# Side-chain replacements in a minibinder against a Gordonia anti-sigma factor

The target is an anti-sigma factor from Gordonia, possibly a single domain of it.

Target sequence: MDSDVVELSVEAVSGRIAVVRNLVEAVLLAEDFGLDTIADVKIGVDEACTQLVAAAPPRARLRLHLTTGAEYARVTVCCDIDGDDLDQTGFGWYVITSVADDADIAYLDGTHGREARITMTAHRD

Starting binder: NMTFEELYDYRYGRVEDYLDKFDEDHLELLEYIKELAENADGKSEEEKKKIRRKILRLFLELFSFAQ

Computed backbone of the complex, before any changes:
């Protein structure tokens, strides 16, 4: 696998979610993904960012990693979080799993607290 | 799991504050999405998955306009 990751870091605030969504679209268009798949990834990324922003402490950053391959796109969105685990029984998680082929949440201990990582995969059309 | 009514209401909340900016075509699209959700419960599970995706994609169009 020779392709590399597109990376983005922005403030973890609602006003930046559109920037993340637009970057995902631009990269996937450049990689010739189908429009339906692009829409699905945008929906999933938008929801993941919304949940992470809601859980983020002050001055946290959303970090996105987007990898594309011959058959898949894989998106990971990470952010420091305050408090409890993200709600995997809620409507937001249901939306993500409805549009992604696979989705997962992982938690990592970080230097400045706990980090949540949401990963989703989508097939090429 | 999420019912089609719950899905509609959840996504509607993302556009509710922008309703006064929608033109006639956007309001017709919103009504069409509501009809999709209302008519989905009698469908097969395979058809329900497709309808759910369609509802989400159509709401994305409205949300993108509102931004």
């Amino acid at each position: 696998m020779d392709s590399d990751v597109v990376e983005l870091s922005v403030e973890a605030v609602s006003g930046r979610i559109a920037v993340v969504r637009n970057l995902v679209e631009a990269v996937l268009l450049a990689e010739d993904f189908g429009l339906d798949t692009i829409a699905d990834v945008k929906i999933g990324v938008d929801e993941a960012c919304t949940q992470l922003v809601a859980a983020a402490p002050p001055r946290a950053r959303l970090r996105l990693h987007l990898t594309t391959g011959a058959e898949y796109a894989r998106v990971t969105v990470c952010c420091d979080i305050d408090g409890d685990d993200l709600d995997q029984t809620g409507f937001g998680w249901y939306v993500i799993t409805s549009v992604a082929d696979d989705a997962d949440i992982a938690y990592l201990d970080g230097t400045h607290g706990r980090e949540a990582r949401i990963t989703m995969t989508a097939h090429r059309d | 799991n999420m019912t089609f009514e719950e899905l509609y209401d959840y996504r509607y909340g993302r556009v509710e504050d922008y309703l006064d900016k929608f033109d006639e075509d956007h309001l017709e699209l919103l009504e069409y999405i509501k009809e999709l959700a209302e008519n989905a419960d009698g469908k097969s599970e395979e058809e329900k998955k497709k309808i759910r995706r369609k509802i989400l994609r159509l709401f994305l169009e409205l949300f993108s306009f509102a931004q």

Nothing here is measured: all structures and binding effects are computed predictions.

## Step 1: M2→F

M2→F is predicted to impair binding, so the starting binder remains the parent, the best design so far. Binder M2, in the N-terminal loop, rests against target F91 and Y94. Phenylalanine keeps both and reaches target G90, but binder Y10 and L60 lose contact with target G92 and A39. The ring may shift how the binder sits.

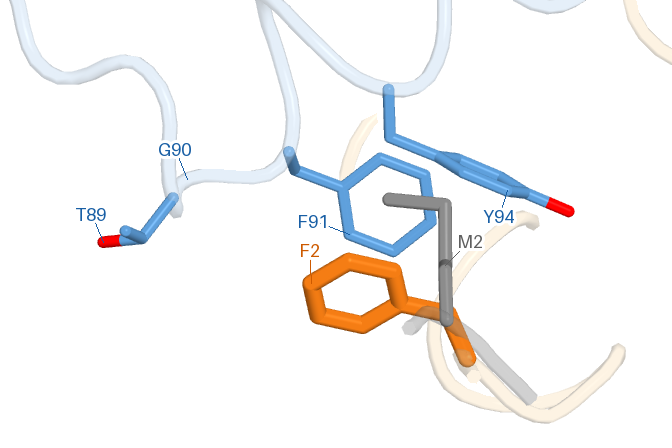
M2→F beside target G90, F91 and Y94, with the old side chain gray, the new one orange and target residues blue. Here and below, any dashes link polar atoms that lie close in one sampled model; the text follows the consensus of the predictions, so the two can differ.

## Step 2: R11→K

The binder is changed by R11→K, with essentially no net effect on predicted binding. Lysine preserves the salt bridge from helix 1 to target E47, so either positive side chain seems to serve. The parent stays.

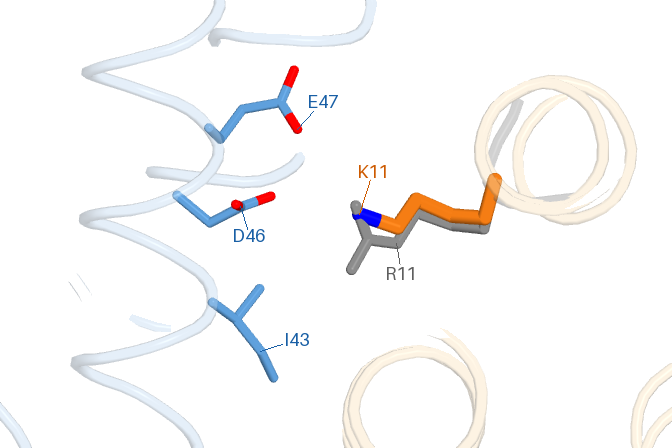
R11→K near target I43, D46 and E47.

## Step 3: E6→P/S64→N

On this prediction, E6→P/S64→N would make binding much weaker. Proline still meets target F91, and asparagine grazes target R21 and K42, so the contacts explain little. Proline lacks a backbone amide hydrogen and might disturb helix 1, but neither replacement is tested alone.

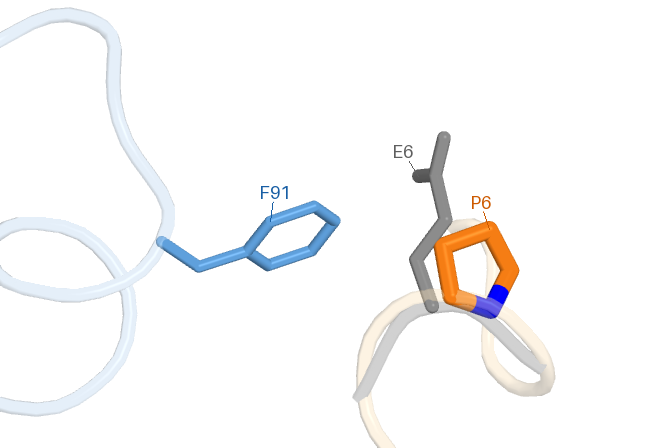
E6→P beside target F91.

## Step 4: M2→P/F63→I

For M2→P/F63→I, the computed effect on binding is about neutral, and the pair is not kept. Proline retains contact with target F91 and Y94. In helix 3, isoleucine gives up the ring's contact with target R21, while binder L60 picks up R21 and D46 of the target, perhaps compensating.

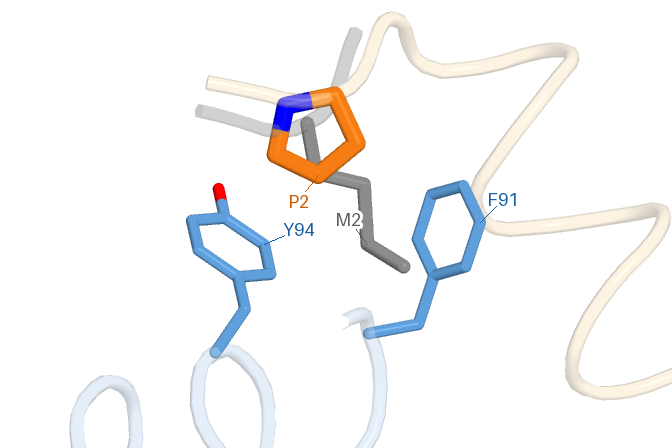
M2→P beside target F91 and Y94.

## Step 5: R14→L/L56→T

R14→L/L56→T is predicted to impair binding severely. In the parent, R14 forms salt bridges with target D46 and E47, and L56 lies against target V95. The variant cannot be placed reliably. Losing the charge, putting a small polar group into a hydrophobic contact, or both could be responsible.

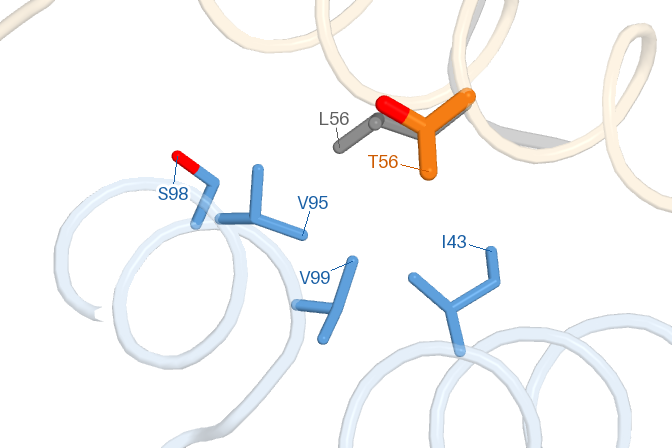
L56→T, laid onto the parent's pose, near target I43, V95, S98 and V99.

## Step 6: M2→F/L60→F

After M2→F/L60→F, predicted binding is roughly unchanged, and the parent stands. Binder F60 keeps leucine's contacts with target K42 and I43, and exchanges target A39 for R21 and D46. Since M2→F alone is unfavorable, the broader ring at position 60 may offset its cost.

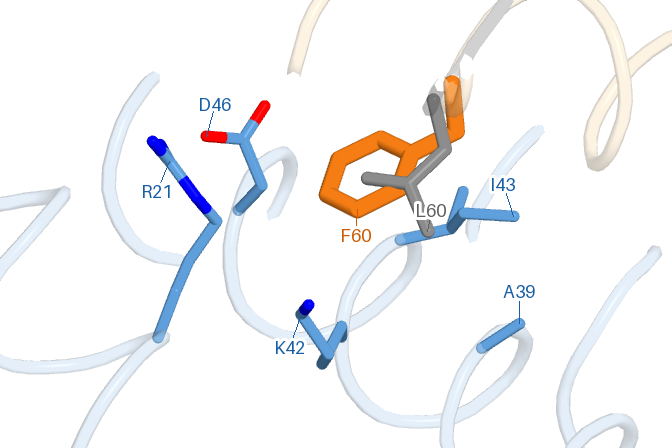
L60→F among target R21, A39, K42, I43 and D46.

## Step 7: M2→I/R53→Y

In the model, M2→I/R53→Y would make binding far weaker, leaving no dependable arrangement of the complex. Binder R53 pairs with target D40 and lies against target V99. Tyrosine cannot supply that salt bridge, a plausible cause, although the replacement at position 2 may contribute.

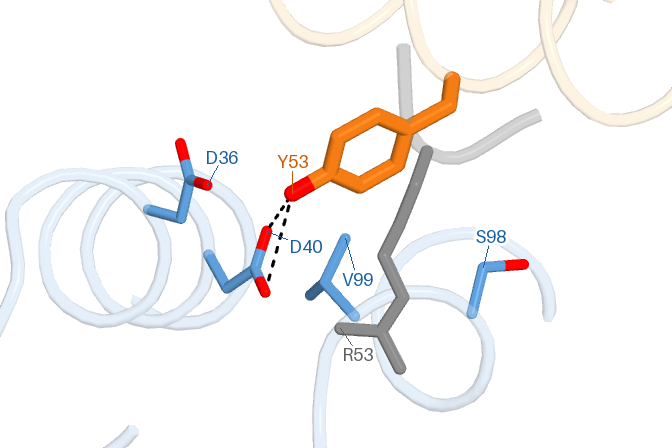
R53→Y near target D36, D40, S98 and V99.

## Step 8: L7→R

The computed effect of L7→R on binding is strongly unfavorable. Binder L7 only brushes target V95, yet with arginine the binder's position becomes uncertain. A long, charged side chain is probably hard to accommodate beside this hydrophobic patch.

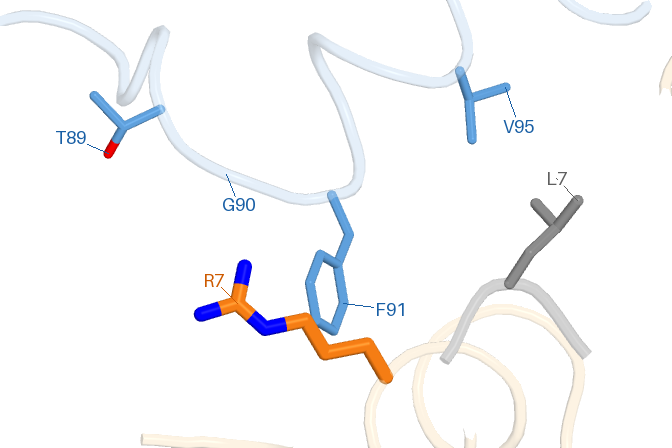
L7→R, laid onto the parent's pose, near target T89, G90, F91 and V95.

## Step 9: R14→M

R14→M is expected to impair binding. Methionine keeps much of arginine's length, but the salt bridges to target D46 and E47 give way to a faint contact with E47. This acidic patch seems to require charge as well as reach.

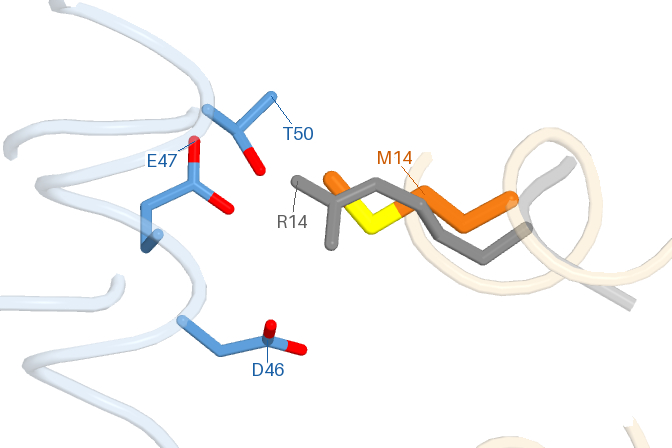
R14→M near target D46, E47 and T50.

## Step 10: Y10→I/R52→L

The binder receives Y10→I/R52→L, and a large impairment of predicted binding follows, with no credible placement. Binder Y10 hydrogen-bonds to target E47 and nestles against F91, G92 and V95. Binder R52 lies along target Y94 and hydrogen-bonds to it. Neither aliphatic substitute can make these hydrogen bonds, though their separate costs are unknown.

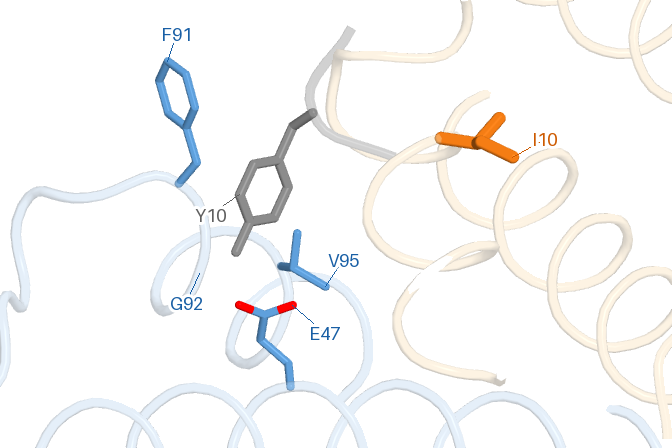
Y10→I, laid onto the parent's pose, near target E47, F91, G92 and V95.

## Step 11: R52→M/F63→A

As modelled, R52→M/F63→A would make binding weaker. Methionine touches target Y94 and S98 but loses the hydrogen bond to Y94. Alanine leaves target R21, which binder L60 and Q67 now engage. These new contacts apparently do not repay the combined losses.

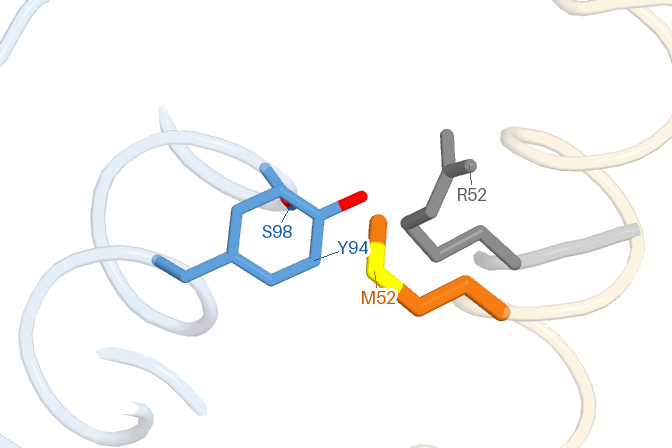
R52→M beside target Y94 and S98.

## Step 12: R53→K/F63→I

For R53→K/F63→I, the predicted effect on binding is favorable, and this variant becomes the parent. Lysine keeps the salt bridge to target D40 while releasing V99. Isoleucine only skims target R21 and D46, and binder Q67 gains a hydrogen bond to R21.

However, binder R11 loses its bridge to target E47, and binder R14 approaches the like charge of target R21. The contacts do not clearly explain the gain, and neither replacement can be credited alone.

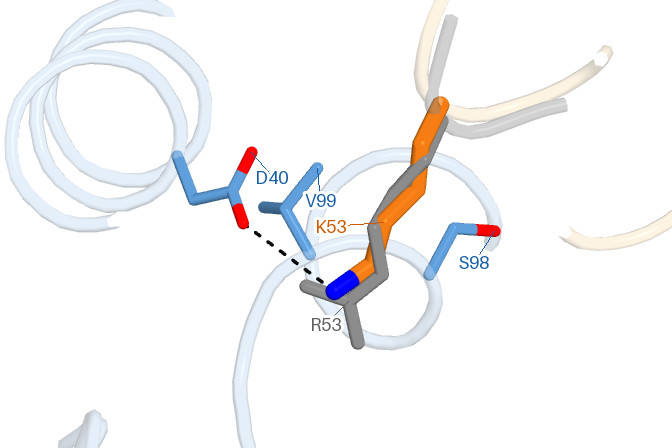
R53→K near target D40, S98 and V99.

## Step 13: L7→V

L7→V is predicted to impair binding greatly relative to the new parent. A marginal contact with target V95 becomes one with Y94, and binder R11 even regains target E47, so the contacts hardly account for the loss. With arginine also unfavorable, leucine's particular shape may help seat helix 1.

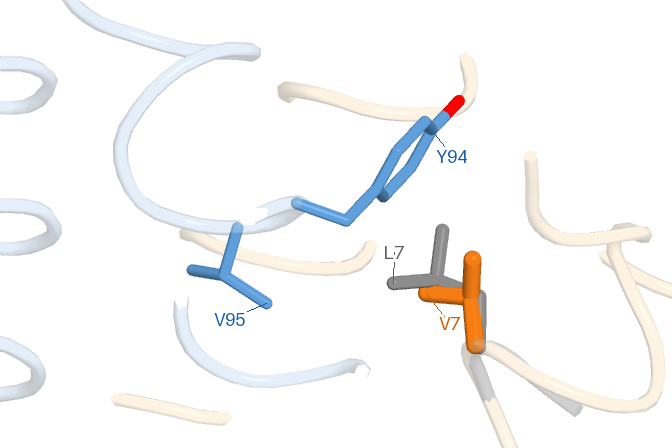
L7→V near target Y94 and V95.

## Step 14: R11→H

The change R11→H brings a large impairment in computed binding. The parent's arginine lies loosely by target I43, D46 and E47. Histidine instead grazes target V95, with which binder Y10 loses contact. A shorter, mostly uncharged ring may suit the acidic surroundings poorly and disturb that tyrosine.

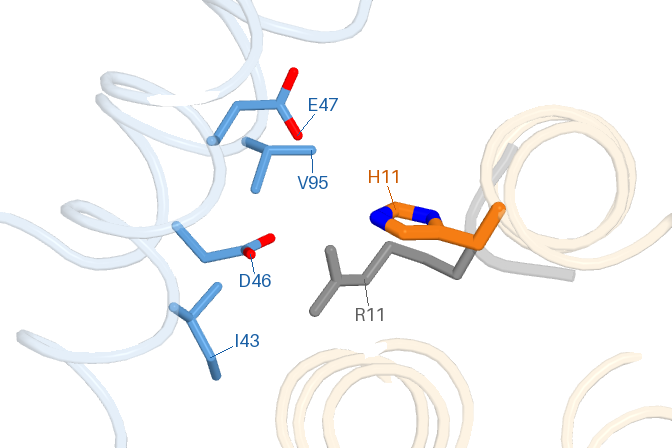
R11→H near target I43, D46, E47 and V95.

## Step 15: R11→K/E61→V

On this prediction, R11→K/E61→V would make binding weaker. Lysine restores the bridge to target E47, and binder position 61 has no lasting target contact before or after. Valine's low helix propensity might matter, but R11→K was neutral only in the earlier parent, so the cause remains open.

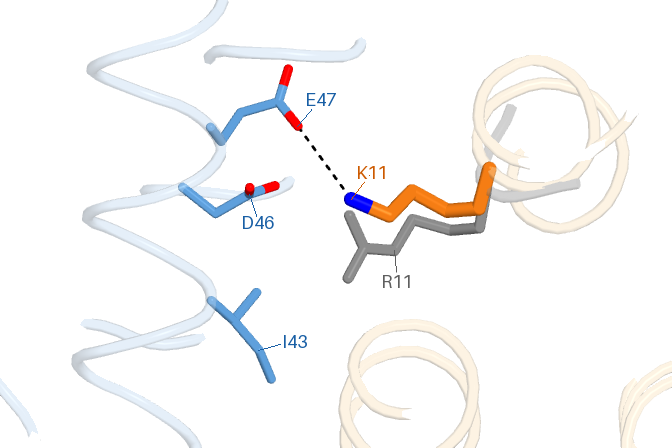
R11→K near target I43, D46 and E47.

## Step 16: M2→I/E6→Q

The modelled effect of M2→I/E6→Q on binding is unfavorable. Isoleucine still meets target F91 and Y94, and glutamine still meets F91. Binder L60 loses target A39, but other contacts are gained, leaving no evident explanation.

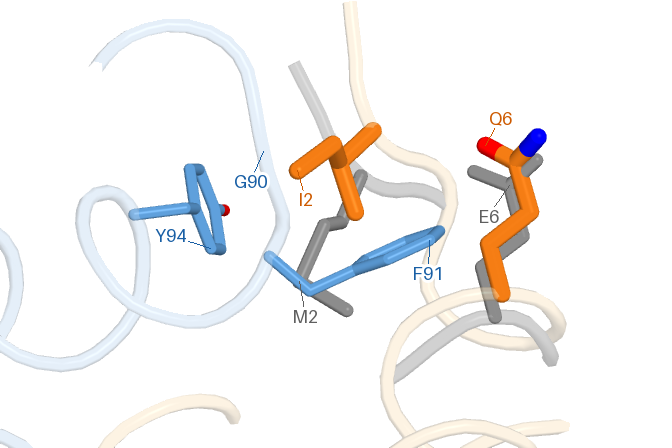
M2→I/E6→Q beside target G90, F91 and Y94.

## Step 17: R14→T/L56→T

R14→T/L56→T is expected to impair binding severely, and the complex has no well-defined geometry. Threonine at 14 would relieve repulsion from target R21 but forfeit the bridge to D46. Threonine at 56 offers target V95 less hydrophobic surface. As in step 5, the effects cannot be separated.

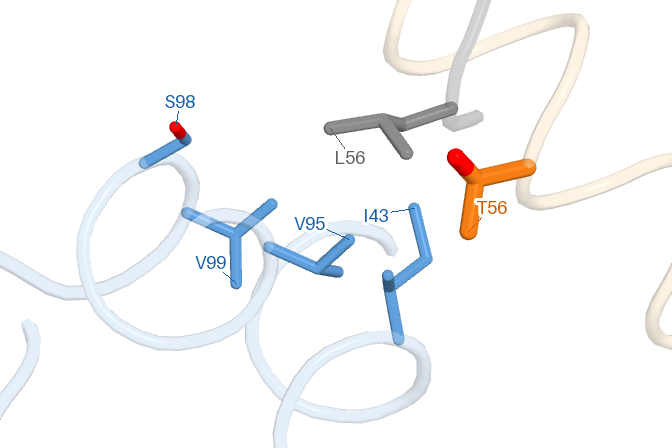
L56→T near target I43, V95, S98 and V99.

## Step 18: N1→V/R11→Y

With N1→V/R11→Y, predicted binding falls sharply. Binder position 1 brushes target Y94 either way. The new tyrosine hydrogen-bonds to target E47 and contacts V95, but binder Y10 loses V95, as in step 14. A ring at position 11 may compete with its neighbor, although N1→V could also contribute.

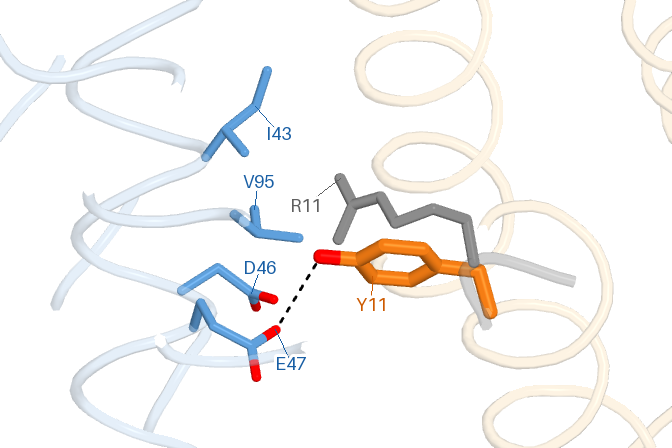
R11→Y near target I43, D46, E47 and V95.

## Step 19: S64→E

On this prediction, S64→E would make binding stronger, and it is kept. Serine, near the end of helix 3, scarcely reaches target R21. Glutamate lies against R21 and forms salt bridges with both it and target K42. Its added length and complementary charge probably account for the gain.

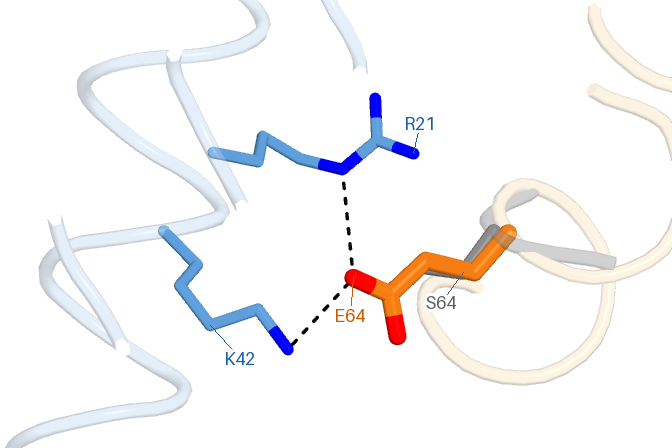
S64→E beside target R21 and K42.

## What the target asks of a binder

The best design carries R53→K/F63→I/S64→E. It is predicted to bind far better than the starting binder, with a confidently modelled interface.

Final binder: NMTFEELYDYRYGRVEDYLDKFDEDHLELLEYIKELAENADGKSEEEKKKIRKKILRLFLELIEFAQ

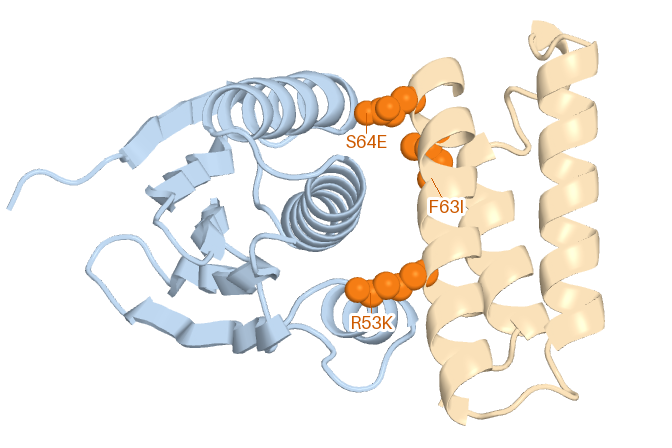
The final complex, with the target pale blue, the binder pale orange and side chains that differ from the start as orange spheres.

The predictions favor matching the target's charges patch by patch. Its acidic residues take long, positive binder side chains: R11 for E47, R14 for D46, K53 for D40, and R57 for D36 and D40. Its basic R21 and K42 take the binder's E64, with binder Q67 adding a hydrogen bond to R21.

The models also favor covering the target's hydrophobic surface. Binder M2, E6 and Y10 gather around target F91, with Y10 hydrogen-bonding to target E47 and binder R52 to target Y94. Binder L56 covers target I43 and V95, and binder L60 covers target A39, K42 and I43. Support for Y10, R52 and L56 comes from their contacts and from paired replacements only.

On the binder, the predictions argue against removing the charge at 14, placing a ring at 11, or introducing phenylalanine at 2 on its own. They also favor keeping L7, where both arginine and valine are very costly despite how little leucine touches the target.